# Editing a minibinder against a hookworm SCP domain-containing protein

The target was an SCP domain-containing protein from the hookworm Ancylostoma ceylanicum, and the sequence used may be one domain of it. The site spanned a strand, neighbouring helices and several loops, which a 93-residue minibinder met with its own strands and loops.

Target sequence: MHKPWNCSASPRRLLATGWAKNKQTVYAPIAAKMKFVTYDEQGLGKEANNKSSNCRADIEGPSNGKAMNVEEIGDYNMPLQDALELAITNWWRQIETEGIPADLMYTAEMESAGKITKFVNMANENIDSVGCAVTRCLPIGKIRVVCEYNTTPSTDEVVYTKATKKPCSSCAQIQKTCGTHYSEGLCV

Starting binder: MKKKKYQADIEIITYTLDSENTLRVKGEPFYLVSVEVDEDADDDELAKALLAVAEELVEDEDDEDVRVLVFVFVYDPDDDDRNPKFFSFPLKN

In silico complex, binder last:
């Protein structure tokens, strides 16, 4: 039996529909045009694997135009799937520990401080694909978790566009429609 | 007899272990489901109901090398307090 905990994994749908708690407000604003994200095994996933597995070097930064989250875990013997879960939840938790402002602005100061950057990479409304990999790196005694996203957030722009009444109210602006079922609240 | 309906986002993370040292994620399909449980069900009973749904969603995977990690966010869509619960399940390989 899995114990409930009060952190959320990276659920863009829950963010877009108003279910994510935010340290700076009670709940993060609903999203007007947040894209549905699909998994990219052969592109971003392969890149994440290449970067996580280069154990004798510092992890290279993201490829041009892409964003990257990295977690190094000192519990070397942790099962790799647990390391993946831990990393994703730590990155998303930044909205609960640091939070974002009500106007959703991602400033240069926020980027430099690095206390919300991993959440912003995951919640950027413009991403539509993700890829992840995990490597147990013997030479450094650590587990490396890498996720890449196909678009980097823009400094001094909003993380996502807030809606006033309902999610996915502005999908037409990006030539998309509001999803149904598992993509409800997101632009598809 | 008295039932409470929850909504749940189920994320199925599929992955392979290429070695003891490397995990590669293959996919992350999402599902949005509803479940009904007794009104007085505790978290363990709710998690068991959601595990059963997740197991049914995964049964169609026919590649023996693929493993599954499931994330579930469950919530009452009518609850003004918006207090979703998170469960994770390693499914049997």
């Amino acid at each position: 039996m899995h114990k409930p905990w009060n952190c959320s994994a990276s659920p863009r749908r829950l963010l877009a529909t108003g279910w994510a708690k935010n340290k700076q407000t009670v709940y993060a604003p609903i999203a007007a045009k947040m894209k549905f994200v699909t998994y990219d095994e052969q592109g971003l996933g392969k890149e994440a694997n290449n970067k996580s597995s280069n154990c004798r070097a510092d992890i290279e930064g993201p490829s041009n135009g892409k964003a990257m989250n990295v977690e190094e875990i000192g519990d070397y013997n942790m099962p790799l799937q647990d390391a993946l879960e831990l990393a994703i939840t730590n990155w998303w938790r930044q909205i609960e520990t640091e939070g974002i402002p009500a106007d959703l602005m991602y400033t240069a100061e926020m980027e430099s401080a690095g206390k919300i950057t991993k959440f912003v990479n995951m919640a950027n409304e413009n991403i539509d694909s993700v890829g992840c990999a995990v490597t147990r790196c013997l030479p450094i005694g650590k587990i490396r978790v890498v996720c890449e996203y196909n678009t980097t957030p823009s400094t001094d722009e909003v993380v996502y566009t807030k809606a006033t009444k309902k999610p996915c109210s502005s999908c037409a602006q990006i030539q998309k429609t509001c999803g149904t079922h598992y993509s409800e609240g997101l632009c598809v | 007899m008295k039932k409470k309906k929850y909504q749940a986002d189920i994320e199925i993370i599929t992955y392979t272990l290429d070695s003891e040292n490397t995990l590669r994620v293959k996919g992350e399909p999402f599902y949005l489901v509803s479940v009904e449980v007794d009104e007085d069900a505790d978290d363990d009973e709710l998690a068991k109901a959601l595990l059963a749904v997740a197991e049914e969603l995964v049964e169609d995977e026919d590649d023996e090398d693929v493993r599954v990690l499931v994330f579930v966010f469950v919530y009452d869509p009518d609850d003004d307090d918006r207090n979703p619960k998170f469960f994770s399940f390693p499914l049997k390989n």

All structures and changes in binding described here came from computation, not experiment. Each step was made on the best design so far and compared with it. Edited positions always belong to the binder.

## Step 1: Y to K at position 75

Y75, on the binder's fourth strand, hydrogen-bonded to target R13 and lay against L14 and W19. Lysine here was predicted to be damaging. It still reached L14 and W19, but lost the hydrogen bond and brought a positive charge near R13, probably causing repulsion.

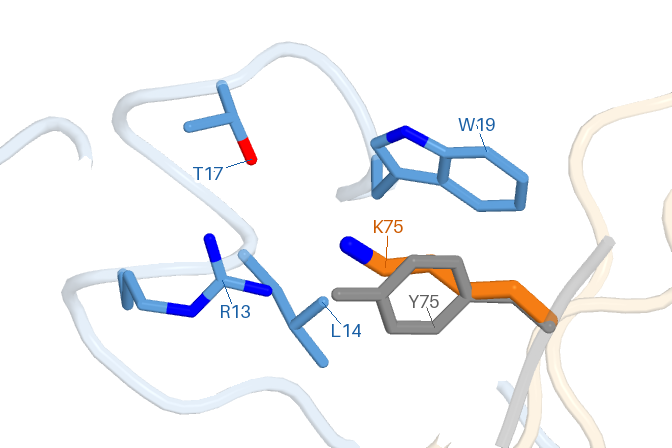
Y to K at position 75 near R13, L14 and W19, with the old side chain gray, the new one orange and target residues blue. Throughout, dashed lines are the polar contacts of just the one model drawn; a bond that most other predictions lack is treated as absent in the text.

## Step 2: D to L at position 9, F to R at position 30

On the binder's first strand, D9 formed a salt bridge with target R13; on the third, F30 rested against target F36. Predicted binding was far weaker with the pair of edits, and the binder could not be placed reliably. Removing either the charge pairing or the aromatic contact might have been responsible.

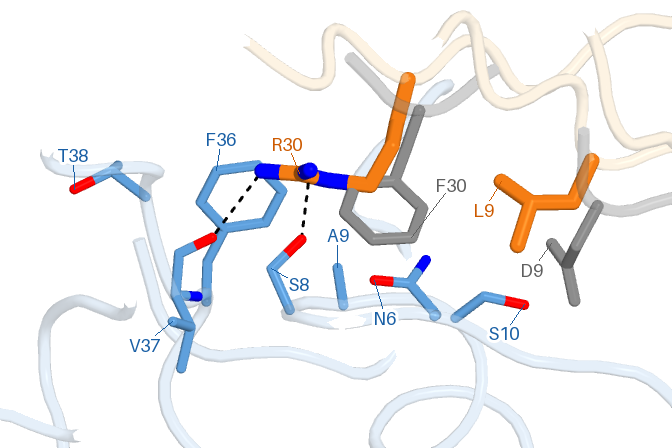
F to R at position 30 and D to L at position 9, with target residues including S10, F36 and V37.

## Step 3: V to W at position 25

V25, on the second strand, touched target Y39 and C132 and hydrogen-bonded to both through its backbone. Tryptophan was predicted to be severely damaging, leaving no dependable model of the complex. Its large ring probably could not fit where the binder and target strands paired.

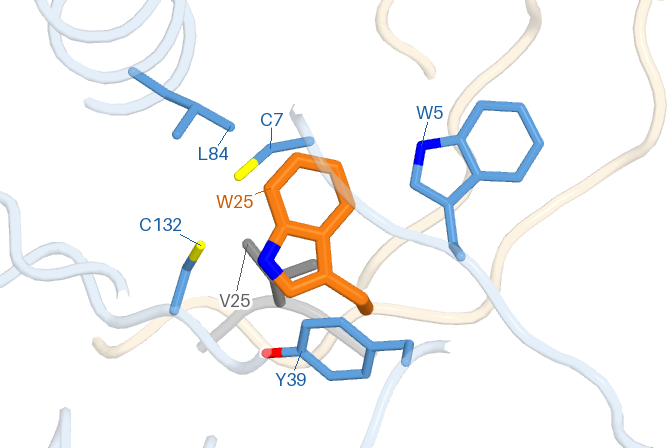
V to W at position 25, with target Y39, L84 and C132.

## Step 4: K to R at position 26

K26, next along that strand, formed a salt bridge with target E41. Arginine was predicted to be advantageous and was carried forward. The bridge remained, while binder F87 and F89 lost contacts near the target's N-terminus. Arginine's broad charged group may have paired better with the carboxylate, though the contacts showed no clear gain.

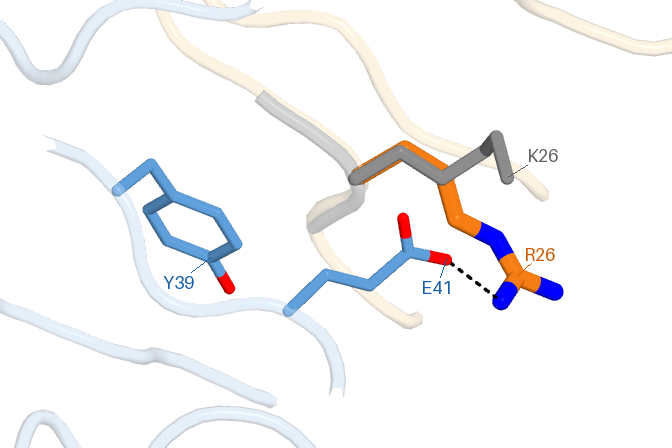
K to R at position 26, with target Y39 and E41.

## Step 5: L to Q at position 32

L32, on the third strand, sat against target R13 and H181. With glutamine, predicted binding became much weaker. The new side chain touched Y182 instead, and binder F71 parted from target I88. A polar amide probably suited the surfaces of R13 and H181 less well than leucine had.

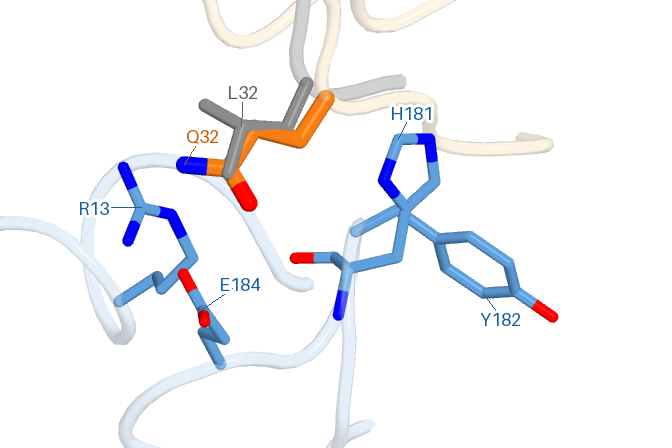
L to Q at position 32, with target R13, H181 and Y182.

## Step 6: Y to E at position 15, D to E at position 76

Y15, on the first strand, leaned on target Q81, while D76, on the fourth, only grazed target W19. Together the edits were predicted to be highly damaging, and the binder's placement became uncertain. Trading the tyrosine ring for a charge seemed the likelier cause, but neither edit was tried alone.

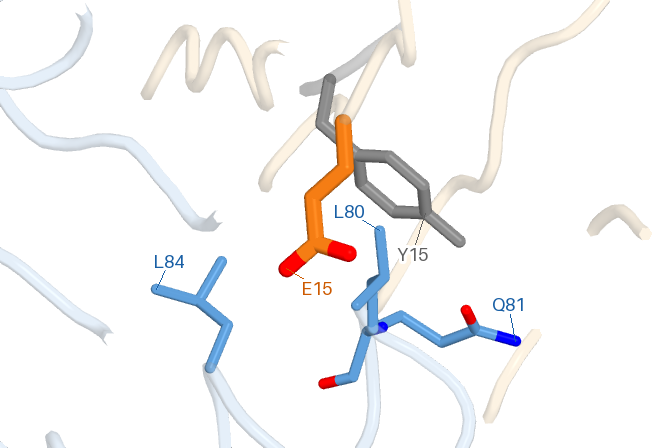
Y to E at position 15, laid onto the earlier design's pose, with target L80, Q81 and L84.

## Step 7: E to H at position 28

E28, in the loop after the second strand, made only glancing contact with target Y39 and V130. Histidine left predicted binding far weaker, with no trustworthy arrangement of the two chains. Such light contacts did not explain the loss, although a rigid, polar ring may have fitted poorly here.

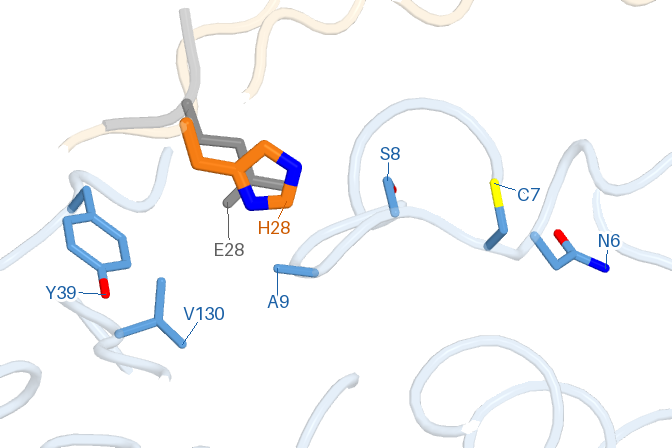
E to H at position 28, with target residues including Y39 and V130.

## Step 8: F to Y at position 71

F71, on the fourth strand, lay against E85 and I88 of a target helix. Adding a hydroxyl was predicted to be very damaging. Tyrosine hydrogen-bonded to E85 but left I88, while binder S88 lost its own bond to E85 and binder F73 lost target L14. The new bond apparently came at the cost of a better fit around it.

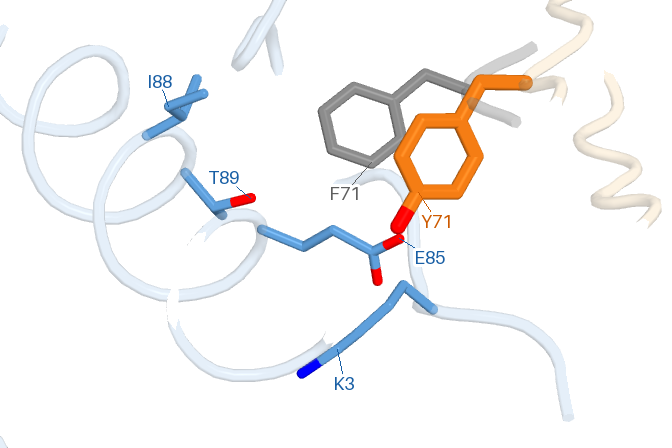
F to Y at position 71, with target E85, I88 and T89.

## Step 9: D to L at position 9

This edit from step 2 was now made alone, again replacing the aspartate paired with target R13. Predicted binding fell sharply, and no reliable complex emerged. The edit was thus damaging enough by itself, probably because leucine could not balance the arginine's charge. The separate effect of arginine at position 30 remained unknown.

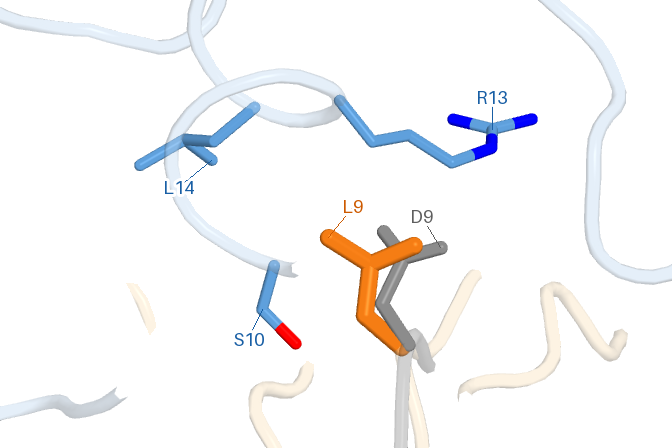
D to L at position 9, with target S10, R13 and L14.

## Step 10: D to S at position 9, D to E at position 79

Serine replaced the same partner of target R13, while glutamate replaced D79, a loop residue that brushed target W19. The combination was predicted to be severely damaging, again without a credible placement. Serine, like leucine, lacks a negative charge, so the result fitted a need for the salt bridge, though position 79 could have contributed.

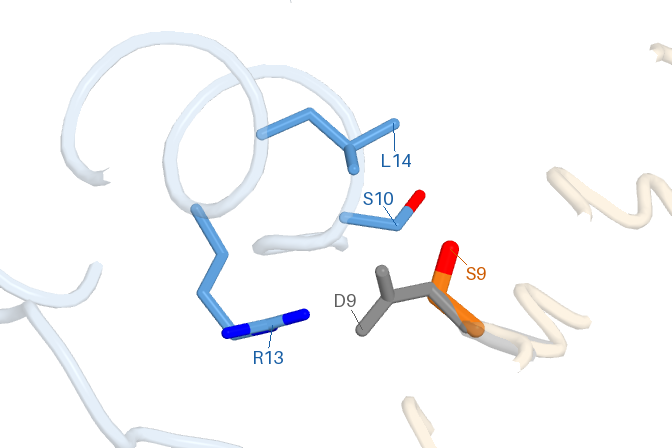
D to S at position 9, laid onto the earlier design's pose, with target S10, R13 and L14.

## Step 11: E to M at position 28

The loop residue E28 still only skimmed target Y39 and V130. Methionine gave stronger predicted binding and joined R26 in the best design so far. It settled against Y39, suggesting that a flexible, nonpolar chain suited this aromatic surface better than charged glutamate or histidine's ring.

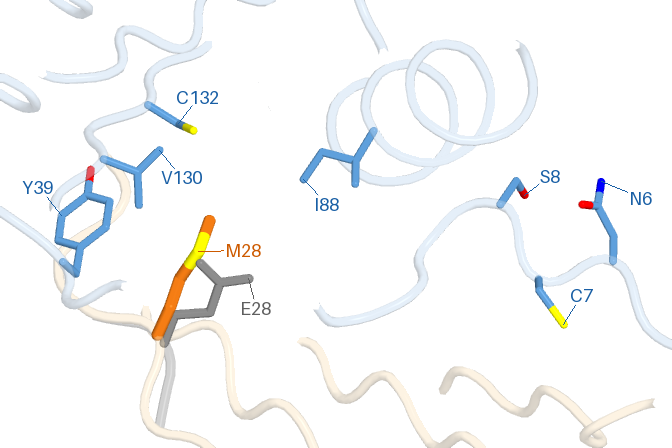
E to M at position 28, with target residues including Y39, V130 and C132.

## Step 12: D to E at position 81, P to H at position 90

The backbone of D81, in a binder loop, hydrogen-bonded to target Y27. P90, on the fifth strand, had no lasting contact with the target. The pair was predicted to be advantageous, and both edits were kept.

Binder E81 only brushed Y27, but H90 lay against target Q81 and hydrogen-bonded to D82 and E85. Binder V25 and L69 also gained contact with target L84. Histidine's bonds to the acidic helix offered a plausible explanation, although neither edit was isolated.

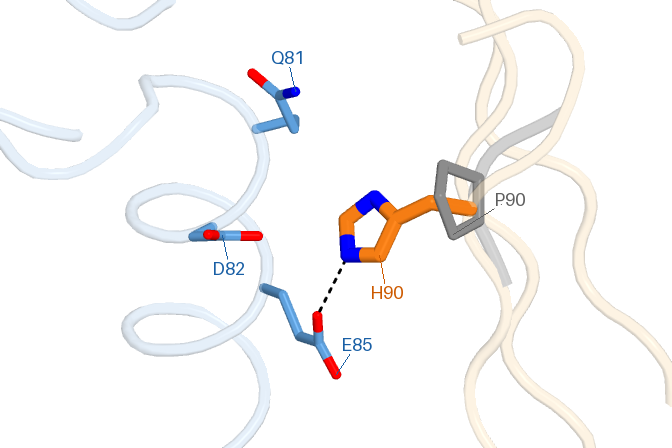
P to H at position 90, with target Q81, D82 and E85.

## Step 13: L to Q at position 23

L23, on the second strand, nestled among target L80, Q81 and V134, with a backbone hydrogen bond to V134. Predicted binding was much weaker with glutamine. It kept that bond and added one to the backbone of Q81, but binder L17 lost target L80 and binder V25 lost L84. The amide probably disrupted a largely hydrophobic cluster.

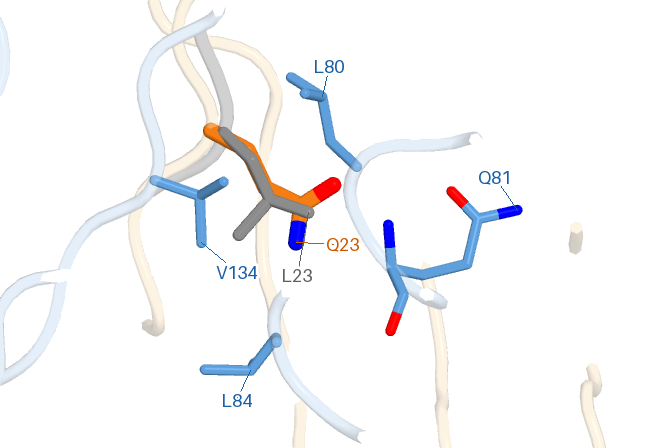
L to Q at position 23, with target L80, Q81, L84 and V134.

## Step 14: D to G at position 76, F to N at position 86

D76 lay just within reach of target W19, and F86, on the fifth strand, rested on target T89. These edits were predicted to be damaging. G76 stayed marginal to W19, N86 touched target P4 instead of T89, and binder D9 lost contact with target L14. Either the missing ring or glycine's flexibility could have been the cause.

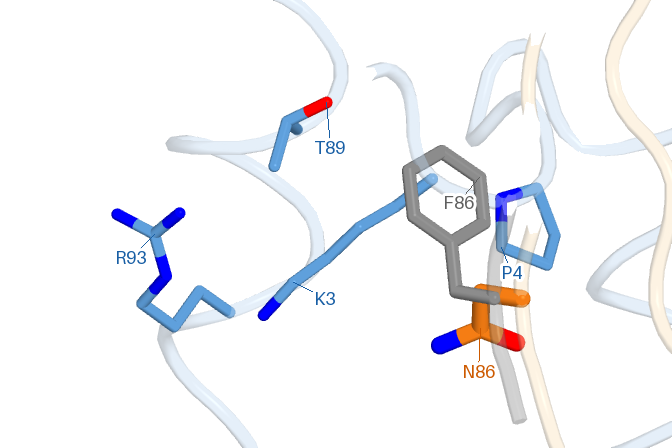
F to N at position 86, with target residues including P4 and T89.

## Step 15: P to F at position 29

P29, in the loop beside M28, did not consistently touch the target. Phenylalanine was predicted to be tolerated, with binding about unchanged, and was not kept. The ring found no regular partner either, which probably explained the lack of benefit.

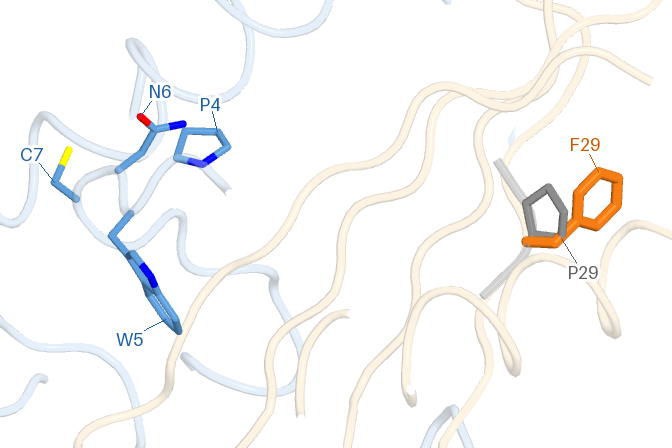
P to F at position 29, with target P4, W5, N6 and C7.

## Step 16: L to D at position 69, E to L at position 81

L69, on the fourth strand, contacted target L84 and E85, while binder E81 lightly touched target Y27. Predicted binding dropped steeply with the two edits, and the binder shifted on the target. D69 only grazed target Q81, L81 met target W19, and binder L17 and V25 lost their contacts with L80 and L84. An acid facing hydrophobic L84 and acidic E85 was a likely culprit, but the edits were not separated.

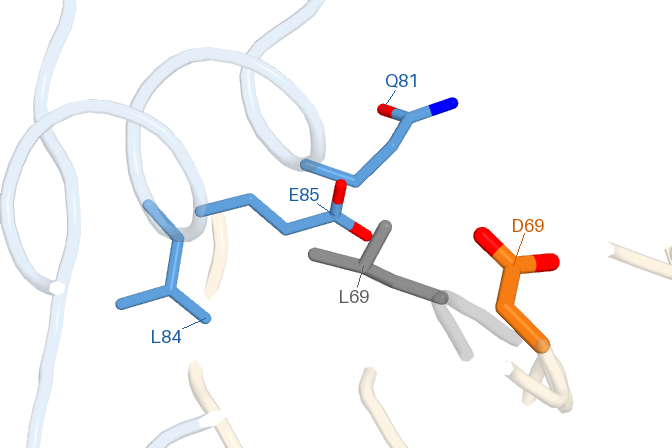
L to D at position 69, with target Q81, L84 and E85.

## The resulting design

The best design overall came from step 12 and carried K to R at position 26, E to M at position 28, D to E at position 81 and P to H at position 90. Its interface was modelled with confidence, and its predicted binding was far stronger than the starting binder's.

Final binder: MKKKKYQADIEIITYTLDSENTLRVRGMPFYLVSVEVDEDADDDELAKALLAVAEELVEDEDDEDVRVLVFVFVYDPDDDERNPKFFSFHLKN

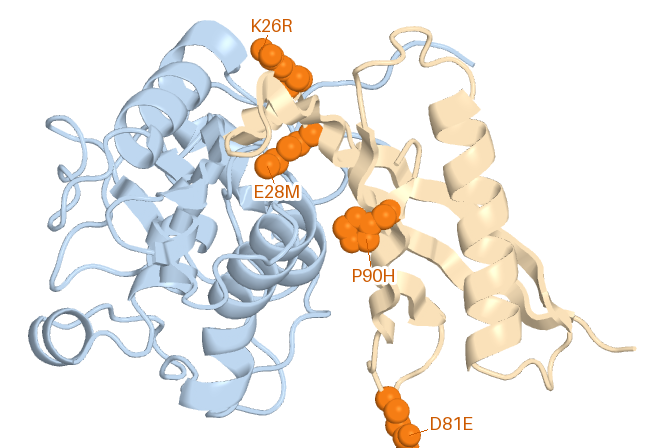
The final complex, with the target pale blue, the binder pale orange and the side chains that differ from the start as orange spheres.

## What the target wanted from a binder

The predictions favored a binder strand paired with the target's backbone at C132, V134 and R136. Along it, leucine at position 23 and compact valine at 25 met hydrophobic target residues, with arginine at 26 facing E41 and methionine at 28 against Y39.

Around target R13, they favored aspartate at 9, leucine at 32 and tyrosine at 75. The target helix carrying L84, E85 and I88 suited phenylalanine at 71. On the evidence of paired edits only, it also suited tyrosine at 15, leucine at 69, phenylalanine at 86 and hydrogen-bonding histidine at 90.

The predictions argued against losing the acid at 9, placing lysine near R13, adding a bulky ring at 25 or putting histidine at 28. They also disfavored polar replacements at 23, 32 and 71, even where these made a new hydrogen bond.